A surface made largely of loops, with aromatic rings scattered among acidic and basic side chains, poses a chemical problem: a binder has to cover the greasy parts without stranding charges away from water. The target here is an internal head protein, and the binder is a nanobody. All structures and binding effects described come from computation, with nothing measured.

Target sequence: MYTFDELKAAAQPLLDAMFKARNGGAFENEFFETVFVLEKGRKYHRIVQDTRNKQTGEMFDQRSVAGFLDNDGNILKAAGWKAPAKGIRGNIFNNPENAIDRSGYVRYLR

Starting nanobody: EVQLVESGGGLVQAGGSLRLSCAASGFSISFMDVDWYRQAPGKQRVVVASILKKGQAFYSNSVKGRFTISRDNAKNTVYLQMNSLKPEDTAVYYCAALLDPIGDEPARLYWGQGTQVTVSS

Backbone model:
């Protein structure tokens, strides 16, 4: 198990990959971008997305959940705001970009 | 299933006005950020206006002051009011919306079919 500060630092490659996927290609927007931050929880830490003005840096407080991390760095998809869906989708210490889809969300297992 | 259908395009003389509609079905537009894009012949599709779920609107420099994006949640529709039209505004106009995933569903980007706007000099 890792501390939140360790998880936050180690999760940055995942968050960067989510940012790149979510804001590139067909999703690219001249005015605003989606940003991803890790929000501390108890058993699960929430990956929160929000909208940021690209020119001014203003946050629009359009928060929604993009995924979760557990205290072992496992990556989980959201079932809703409060809790992850079942199934580990990857781990932040093992090629974390493989756990995200082309739109920057934690991938669907089917 | 979410569908977006644009309407309101046509032929108009320079200096004229048109109002485009983007009618949504299958989901409430109030939960979506909606963009208007346009694609001129031989060019890449570019965003011209956006409206956030919370109502804040953004415009490209080329249309700012002439175009107004708005939403009517009761009609599940987003509008683009285009005033002072110029020949360079000639393009196919598309609306687009991204539905954020909940649970096991993937995020989905929805596009309308497009509506042609032609501005004669």
């Amino acid at each position: 198990m890792y501390t939140f500060d360790e998880l936050k630092a180690a999760a940055q490659p995942l968050l960067d990959a989510m940012f790149k996927a979510r804001n590139g290609g067909a999703f690219e927007n001249e005015f605003f971008e989606t940003v991803f931050v890790l929000e501390k929880g108890r058993k699960y830490h929430r990956i929160v997305q929000d909208t940021r003005n690209k020119q001014t840096g203003e946050m629009f407080d359009q928060r929604s959940v993009a995924g979760f991390l557990d205290n072992d760095g496992n990556i989980l998809k959201a079932a809703g705001w409060k809790a992850p869906a079942k199934g580990i989708r990857g781990n932040i210490f093992n090629n974390p970009e493989n756990a995200i889809d082309r739109s920057g969300y934690v991938r669907y297992l089917r | 299933e979410v569908q977006l259908v644009e309407s309101g395009g046509g032929l108009v003389q320079a200096g004229g006005s048109l109002r485009l509609s983007c009618a949504a079905s299958g989901f409430s537009i109030s939960f979506m950020d909606v963009d208007w894009y346009r694609q001129a012949p031989g060019k890449q599709r570019v965003v011209v206006a956006s409206i956030l779920k919370k109502g804040q609107a953004f415009y490209s420099n080329s249309v700012k002051g002439r175009f107004t994006i708005s939403r009517d949640n009761a009609k599940n529709t987003v509008y683009l009011q285009m005033n002072s039209l110029k020949p360079e505004d000639t393009a196919v106009y598309y609306c687009a919306a991204l539905l954020d995933p909940i649970g096991d569903e993937p995020a989905r980007l929805y596009w309308g079919q497009g509506t042609q706007v032609t501005v004669s000099s």

Numbering runs sequentially along each chain and follows no antibody scheme. Each step mutates the incumbent, the best design so far. The first incumbent is the starting nanobody, which has no reliably predicted position on the target.

Step 1. My read on F58L/L109Y is a probable loss in predicted affinity. CDR2 gives up an aromatic ring and CDR3 acquires one, but neither design docks convincingly, so contacts cannot explain the loss.

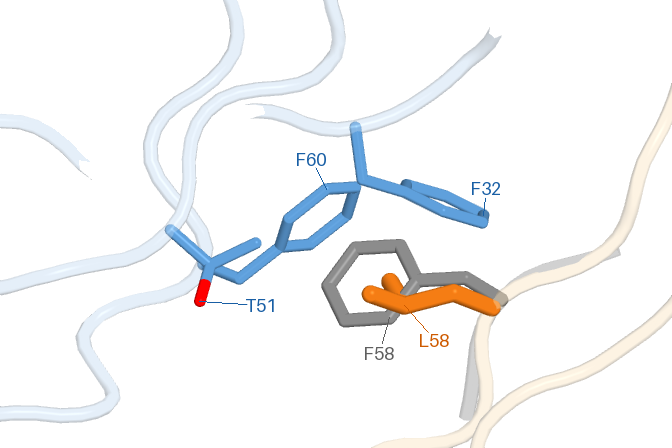
F58L near target F32, T51 and F60, with the old binder laid onto the new pose (old side chain gray, new orange, target residues blue). Here and below, any dashes link polar atoms that lie close in one sampled model; the discussion ignores those that don't recur across predictions.

Step 2. With I102M/L109Y, the binder is predicted to bind about as strongly as the incumbent. Both CDR3 side chains remain bulky and largely hydrophobic, and the placement remains uncertain. The starting design stays.

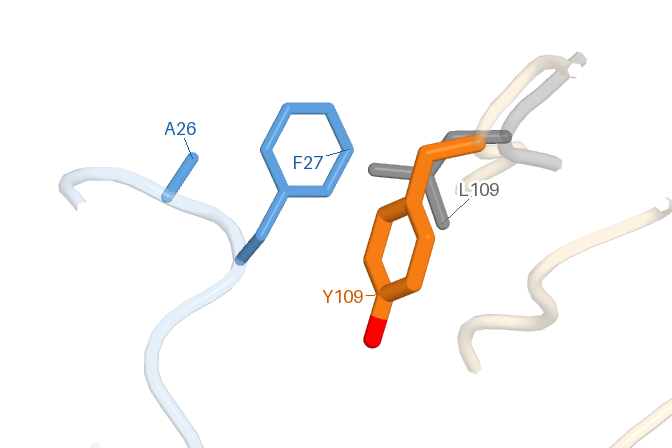
L109Y beside target A26 and F27.

Step 3. With K54D/P106L in place, the binder is expected to bind worse. One mutation reverses a CDR2 charge and the other frees the CDR3 backbone from a proline, but without a dependable pose the cause is unclear.

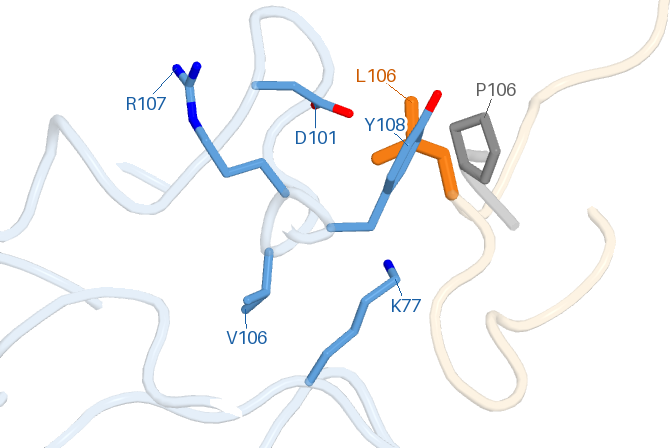
P106L with target K77, D101, V106, R107 and Y108.

Step 4. Introduced into the incumbent, Q56Y/P106D/A107P produces no net change in computed binding. A pose does emerge: binder Y56 in CDR2 rests on target F60, while in CDR3, P107 lies against target Y105 and D106 grazes target D101. A describable interface need not be a better one, and these mutations are not kept.

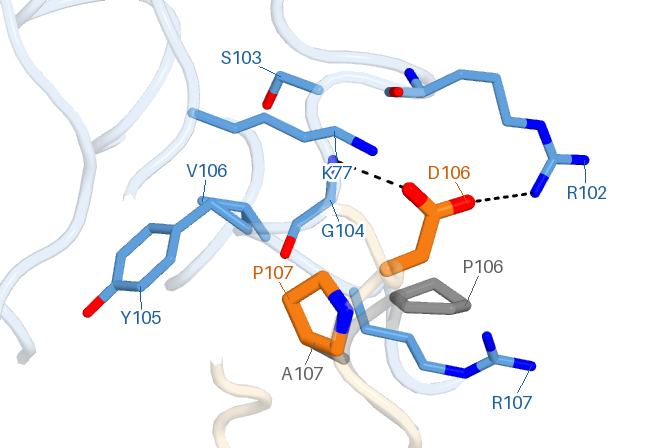
A107P and P106D near target K77 and the stretch from R102 to R107.

Step 5. I read L52N/D100Y/A107Y as a probable loss in modelled affinity. A CDR2 leucine turns polar and CDR3 takes on two large rings, with no trustworthy pose to show what they do.

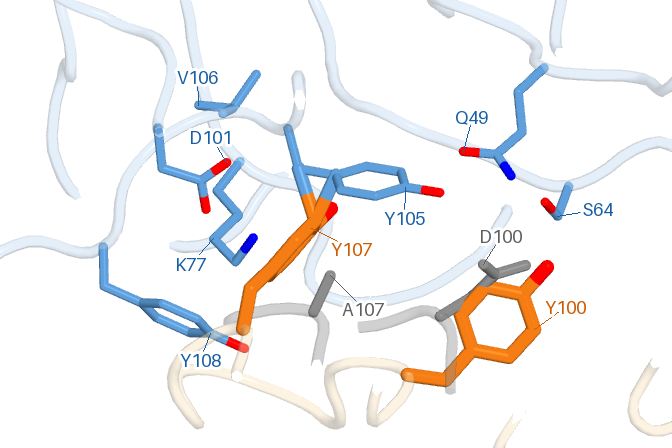
A107Y and D100Y among target Q49, K77, D101, Y105 and Y108.

Step 6. On evaluation, L52T/D100G is predicted to bind more weakly than the incumbent. Both side chains shrink, and glycine can loosen CDR3, but again there are no reliable contacts to interpret. The starting design still stands.

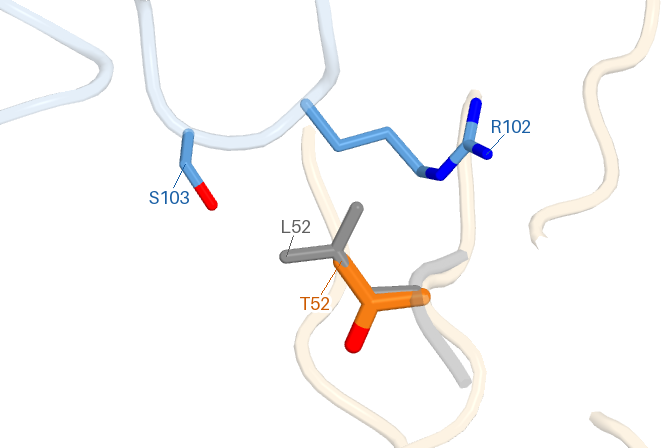
L52T near target R102 and S103, with the old binder laid onto the new pose.

Step 7. With D33R/F58R/G103L in place, the binder plausibly binds better in the model and becomes the incumbent. It now adopts a definite pose. R33 in CDR1 lies against target N29, and L103 in CDR3 covers target A79. R58 in CDR2 stretches across target F31, F32 and F60 and forms a salt bridge with target E58. Arginine offers both a hydrocarbon stem and a charged tip, which may suit an aromatic patch with a polar rim, though the three mutations share the credit.

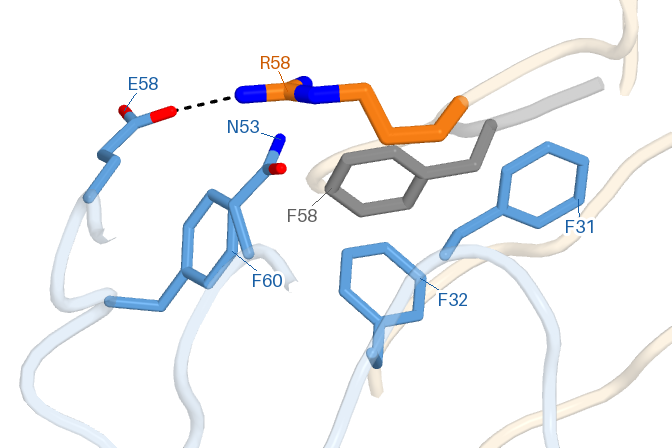
F58R with target F31, F32, N53, E58 and F60.

Step 8. Introducing R33Q/P101V produces a large loss in predicted binding. Binder R33 had touched target N29, and binder P101 had rested on target Y105; now the whole placement becomes uncertain. Either the shorter, neutral glutamine or the less constrained CDR3 could be responsible.

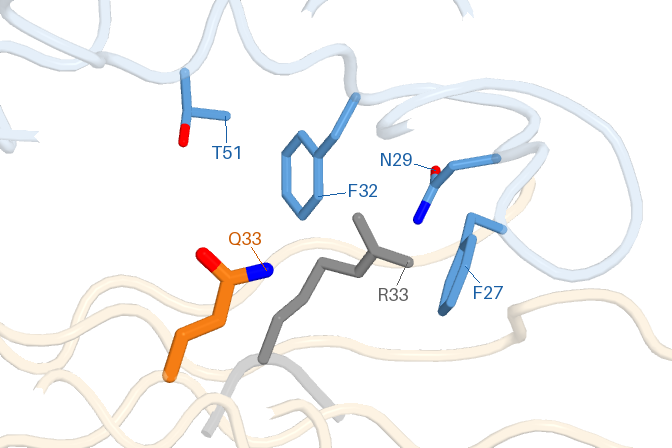
R33Q with target F27, N29, F32 and T51.

Step 9. My read on R58F/L103G is a large drop in predicted affinity. These reversions remove the salt bridge to target E58 and the leucine on target A79, and the pose is no longer well defined. Only D33R remains from step 7, so that mutation alone appears unable to settle the binder.

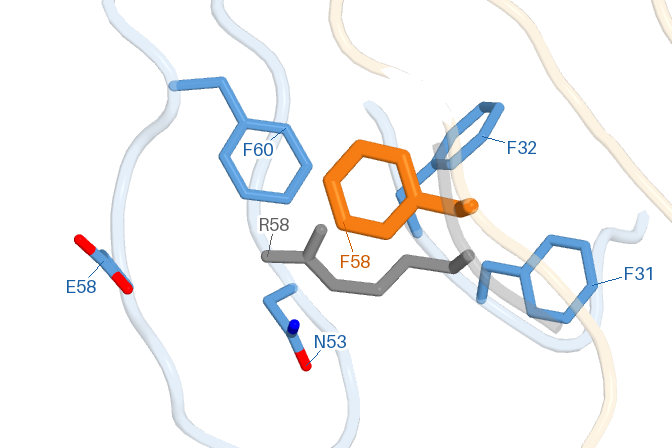
R58F beside target F31, F32, N53, E58 and F60.

Step 10. Carrying S50F/I102R, the binder is computed to bind far more weakly than the incumbent. Its small S50, in CDR2, had hydrogen-bonded to target N29 while fitting against target F31 and F32, whereas its I102 had no consistent partner. A phenyl ring cannot make that bond and may crowd the site. This could explain why no clear pose survives, although the added arginine may also contribute.

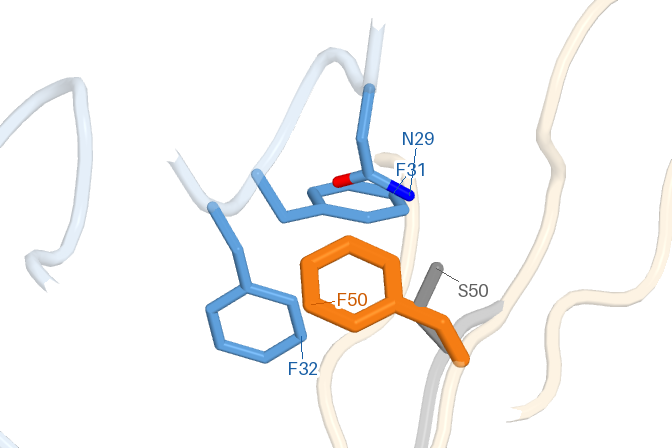
S50F near target N29, F31 and F32, with the variant laid onto the earlier design's pose.

Step 11. With R58F/P101A in place, the binder is expected to bind worse. It gives up the charge that paired with target E58 and the proline ring that met target Y105, and it no longer docks reliably. Three neighbouring target phenylalanines do not guarantee that another will be welcome.

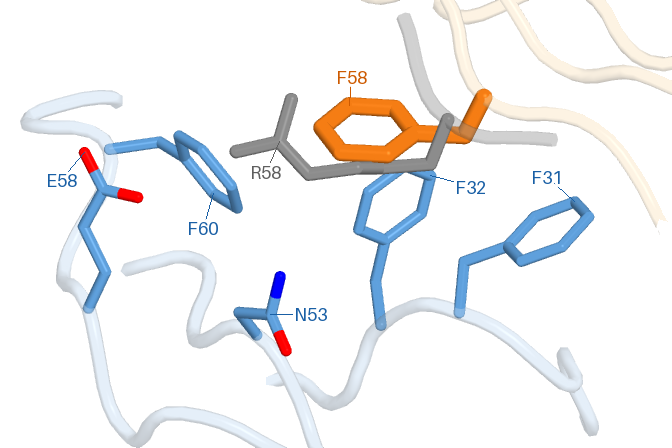
R58F among target F31, F32, N53, E58 and F60.

Step 12. Introduced into the incumbent, L52N/R58F produces a large loss in modelled binding. Binder L52 had nestled among target F32, T51, F60 and Q62, a setting where polar asparagine probably pays to shed its water. The salt bridge from binder R58 goes too, and no firm pose remains. The step 7 design is still the incumbent.

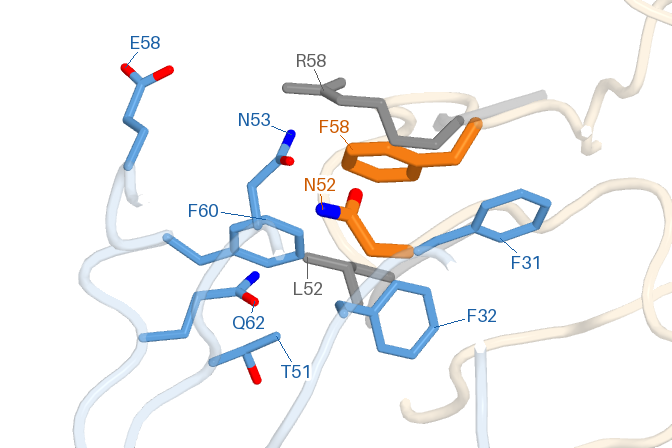
R58F and L52N with target F31, F32, T51, E58, F60 and Q62.

Step 13. For D104E/R108E, my read is probably no real difference in predicted affinity. In CDR3, D104 had a backbone hydrogen bond to target Y108, and E104 leans on that ring instead. Binder R108 had no regular contact, while E108 forms a salt bridge with target R102. Two backbone hydrogen bonds appear elsewhere, but binder P106 leaves target Y108. The exchanges seem to cancel, and the incumbent stays.

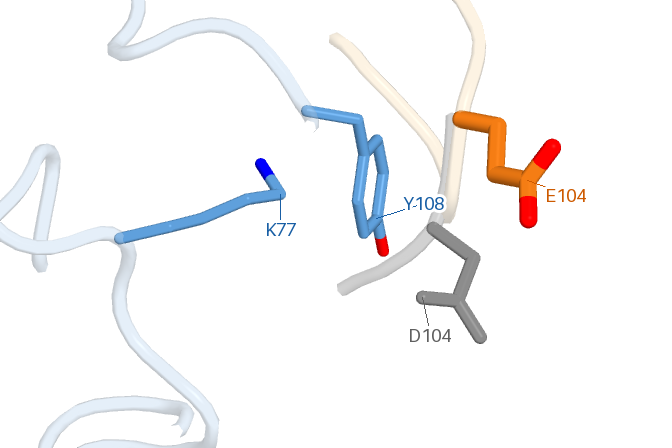
D104E beside target K77 and Y108.

Step 14. The R58E/I102S binder is predicted to bind more strongly than the incumbent and replaces it. Binder E58 still lies on target F31 and F32, but trades target F60 and the salt bridge for a hydrogen bond to target N53. Binder S102 only brushes target Y105. Elsewhere, CDR3 gains packing on target F27, R102 and S103, while CDR2 loses contacts with target D61 and Q62.

Positive charge at binder position 58 is evidently dispensable. Arginine and glutamate share a flexible stem with a polar end, which phenylalanine lacks, and that may be what counts. The gain itself cannot be assigned to either mutation alone.

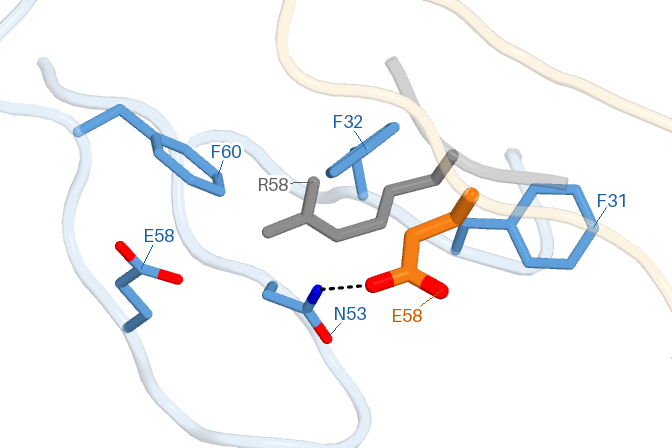
R58E with target F31, F32, N53, E58 and F60.

Step 15. With Q56T/S102I/L103G in place, the binder is expected to bind far worse. Its T56 touches target F60 as Q56 did, and I102 gives up only a marginal contact. The larger change is at L103, which had packed against target A78 and A79 and made a backbone hydrogen bond to target K77; glycine merely skims target Y108. Losing the leucine is the likeliest cause, though it is not isolated.

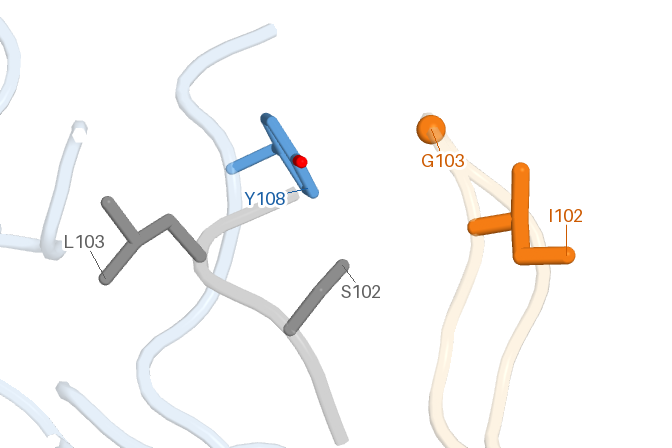
L103G and S102I near target Y108, with the old binder laid onto the new pose.

Step 16. Introducing L52F/P106H/A107E produces a loss in computed binding. Binder F52 meets the same partners as leucine, and H106 exchanges proline's packing on target R102 for a backbone hydrogen bond to target K77. Binder A107 had touched target F27 and made backbone bonds to target R102 and S103, whereas E107 sits near target D101, where like charges may repel. The pose shifts, and binder R33, D35 and S50 all lose their contacts with target N29.

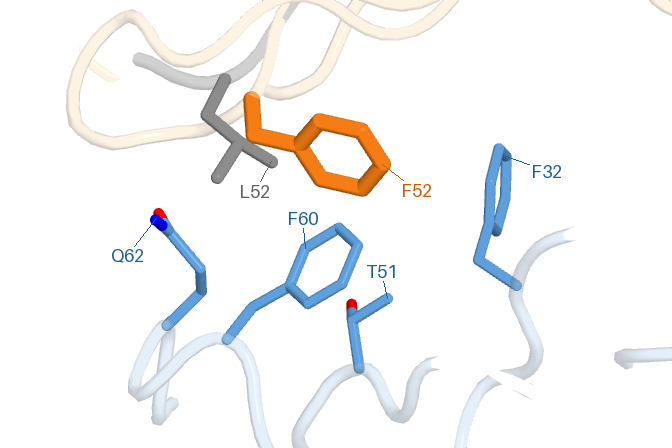
L52F near target F32, T51, F60 and Q62, with the old binder laid onto the new pose.

Step 17. I read D100E/P101D as a probable gain in predicted affinity, and both mutations are carried forward. Binder E100 keeps aspartate's salt bridge to target R22 and, perhaps through its extra methylene, adds hydrogen bonds to target Q49 and Y105 and packing on that tyrosine. Binder D101 gives up several of proline's contacts but stays against target Y105 and pairs with target K77. Each acid now has its own basic partner. Nearby, CDR3 sheds some contacts while gaining others with target A85 and Y108.

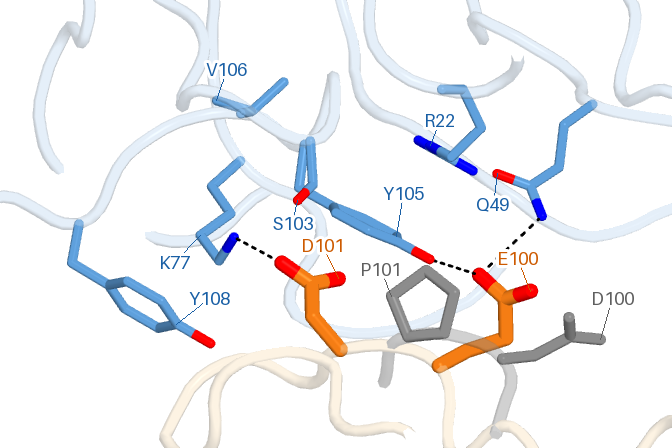
P101D and D100E among target R22, Q49, K77, Y105 and Y108.

Step 18. With D101S/L103D, the binder is predicted to bind far more weakly than the incumbent. Its S101 still touches target Y105 but cannot form the salt bridge to target K77. Its L103 had covered target K77, A79 and A85, while D103 lies on target Y108 instead, plausibly because a carboxylate suits the alanines poorly. Binder E100 also loses its salt bridge and both hydrogen bonds, so the disruption reaches beyond the mutated residues.

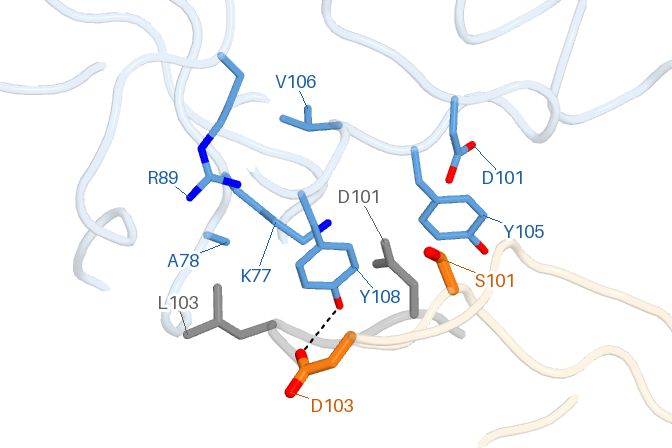
D101S and L103D with target K77, A78, R89, Y105 and Y108.

The best design overall is that of step 17. It carries D33R/F58E/D100E/P101D/I102S/G103L, has a confidently modelled interface, and is predicted to bind far better than the start.

Final nanobody: EVQLVESGGGLVQAGGSLRLSCAASGFSISFMRVDWYRQAPGKQRVVVASILKKGQAEYSNSVKGRFTISRDNAKNTVYLQMNSLKPEDTAVYYCAALLEDSLDEPARLYWGQGTQVTVSS

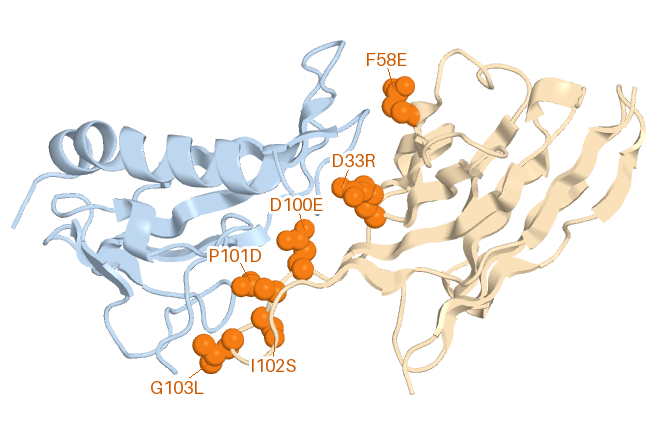
The whole final complex, with the target pale blue, the binder pale orange and side chains that differ from the start as orange spheres.

The predictions favor a binder that holds two regions of this target, though grouped mutations leave each residue's role an inference. Around target F31, F32 and F60, they favor leucine at binder position 52 and a flexible, polar-tipped side chain at 58. Binder R33, D35 and a small, hydrogen-bonding S50 gather around target N29. In CDR3, they favor acids at 100 and 101 facing target R22 and K77, leucine at 103 over target A79 and A85, and nonpolar residues at 98, 107 and 109 against target F27. The binder changes to avoid are those that accompany predicted losses: phenylalanine at 50 or 58, a small polar residue at 52, glycine or aspartate at 103, and an acid at 107 next to target D101.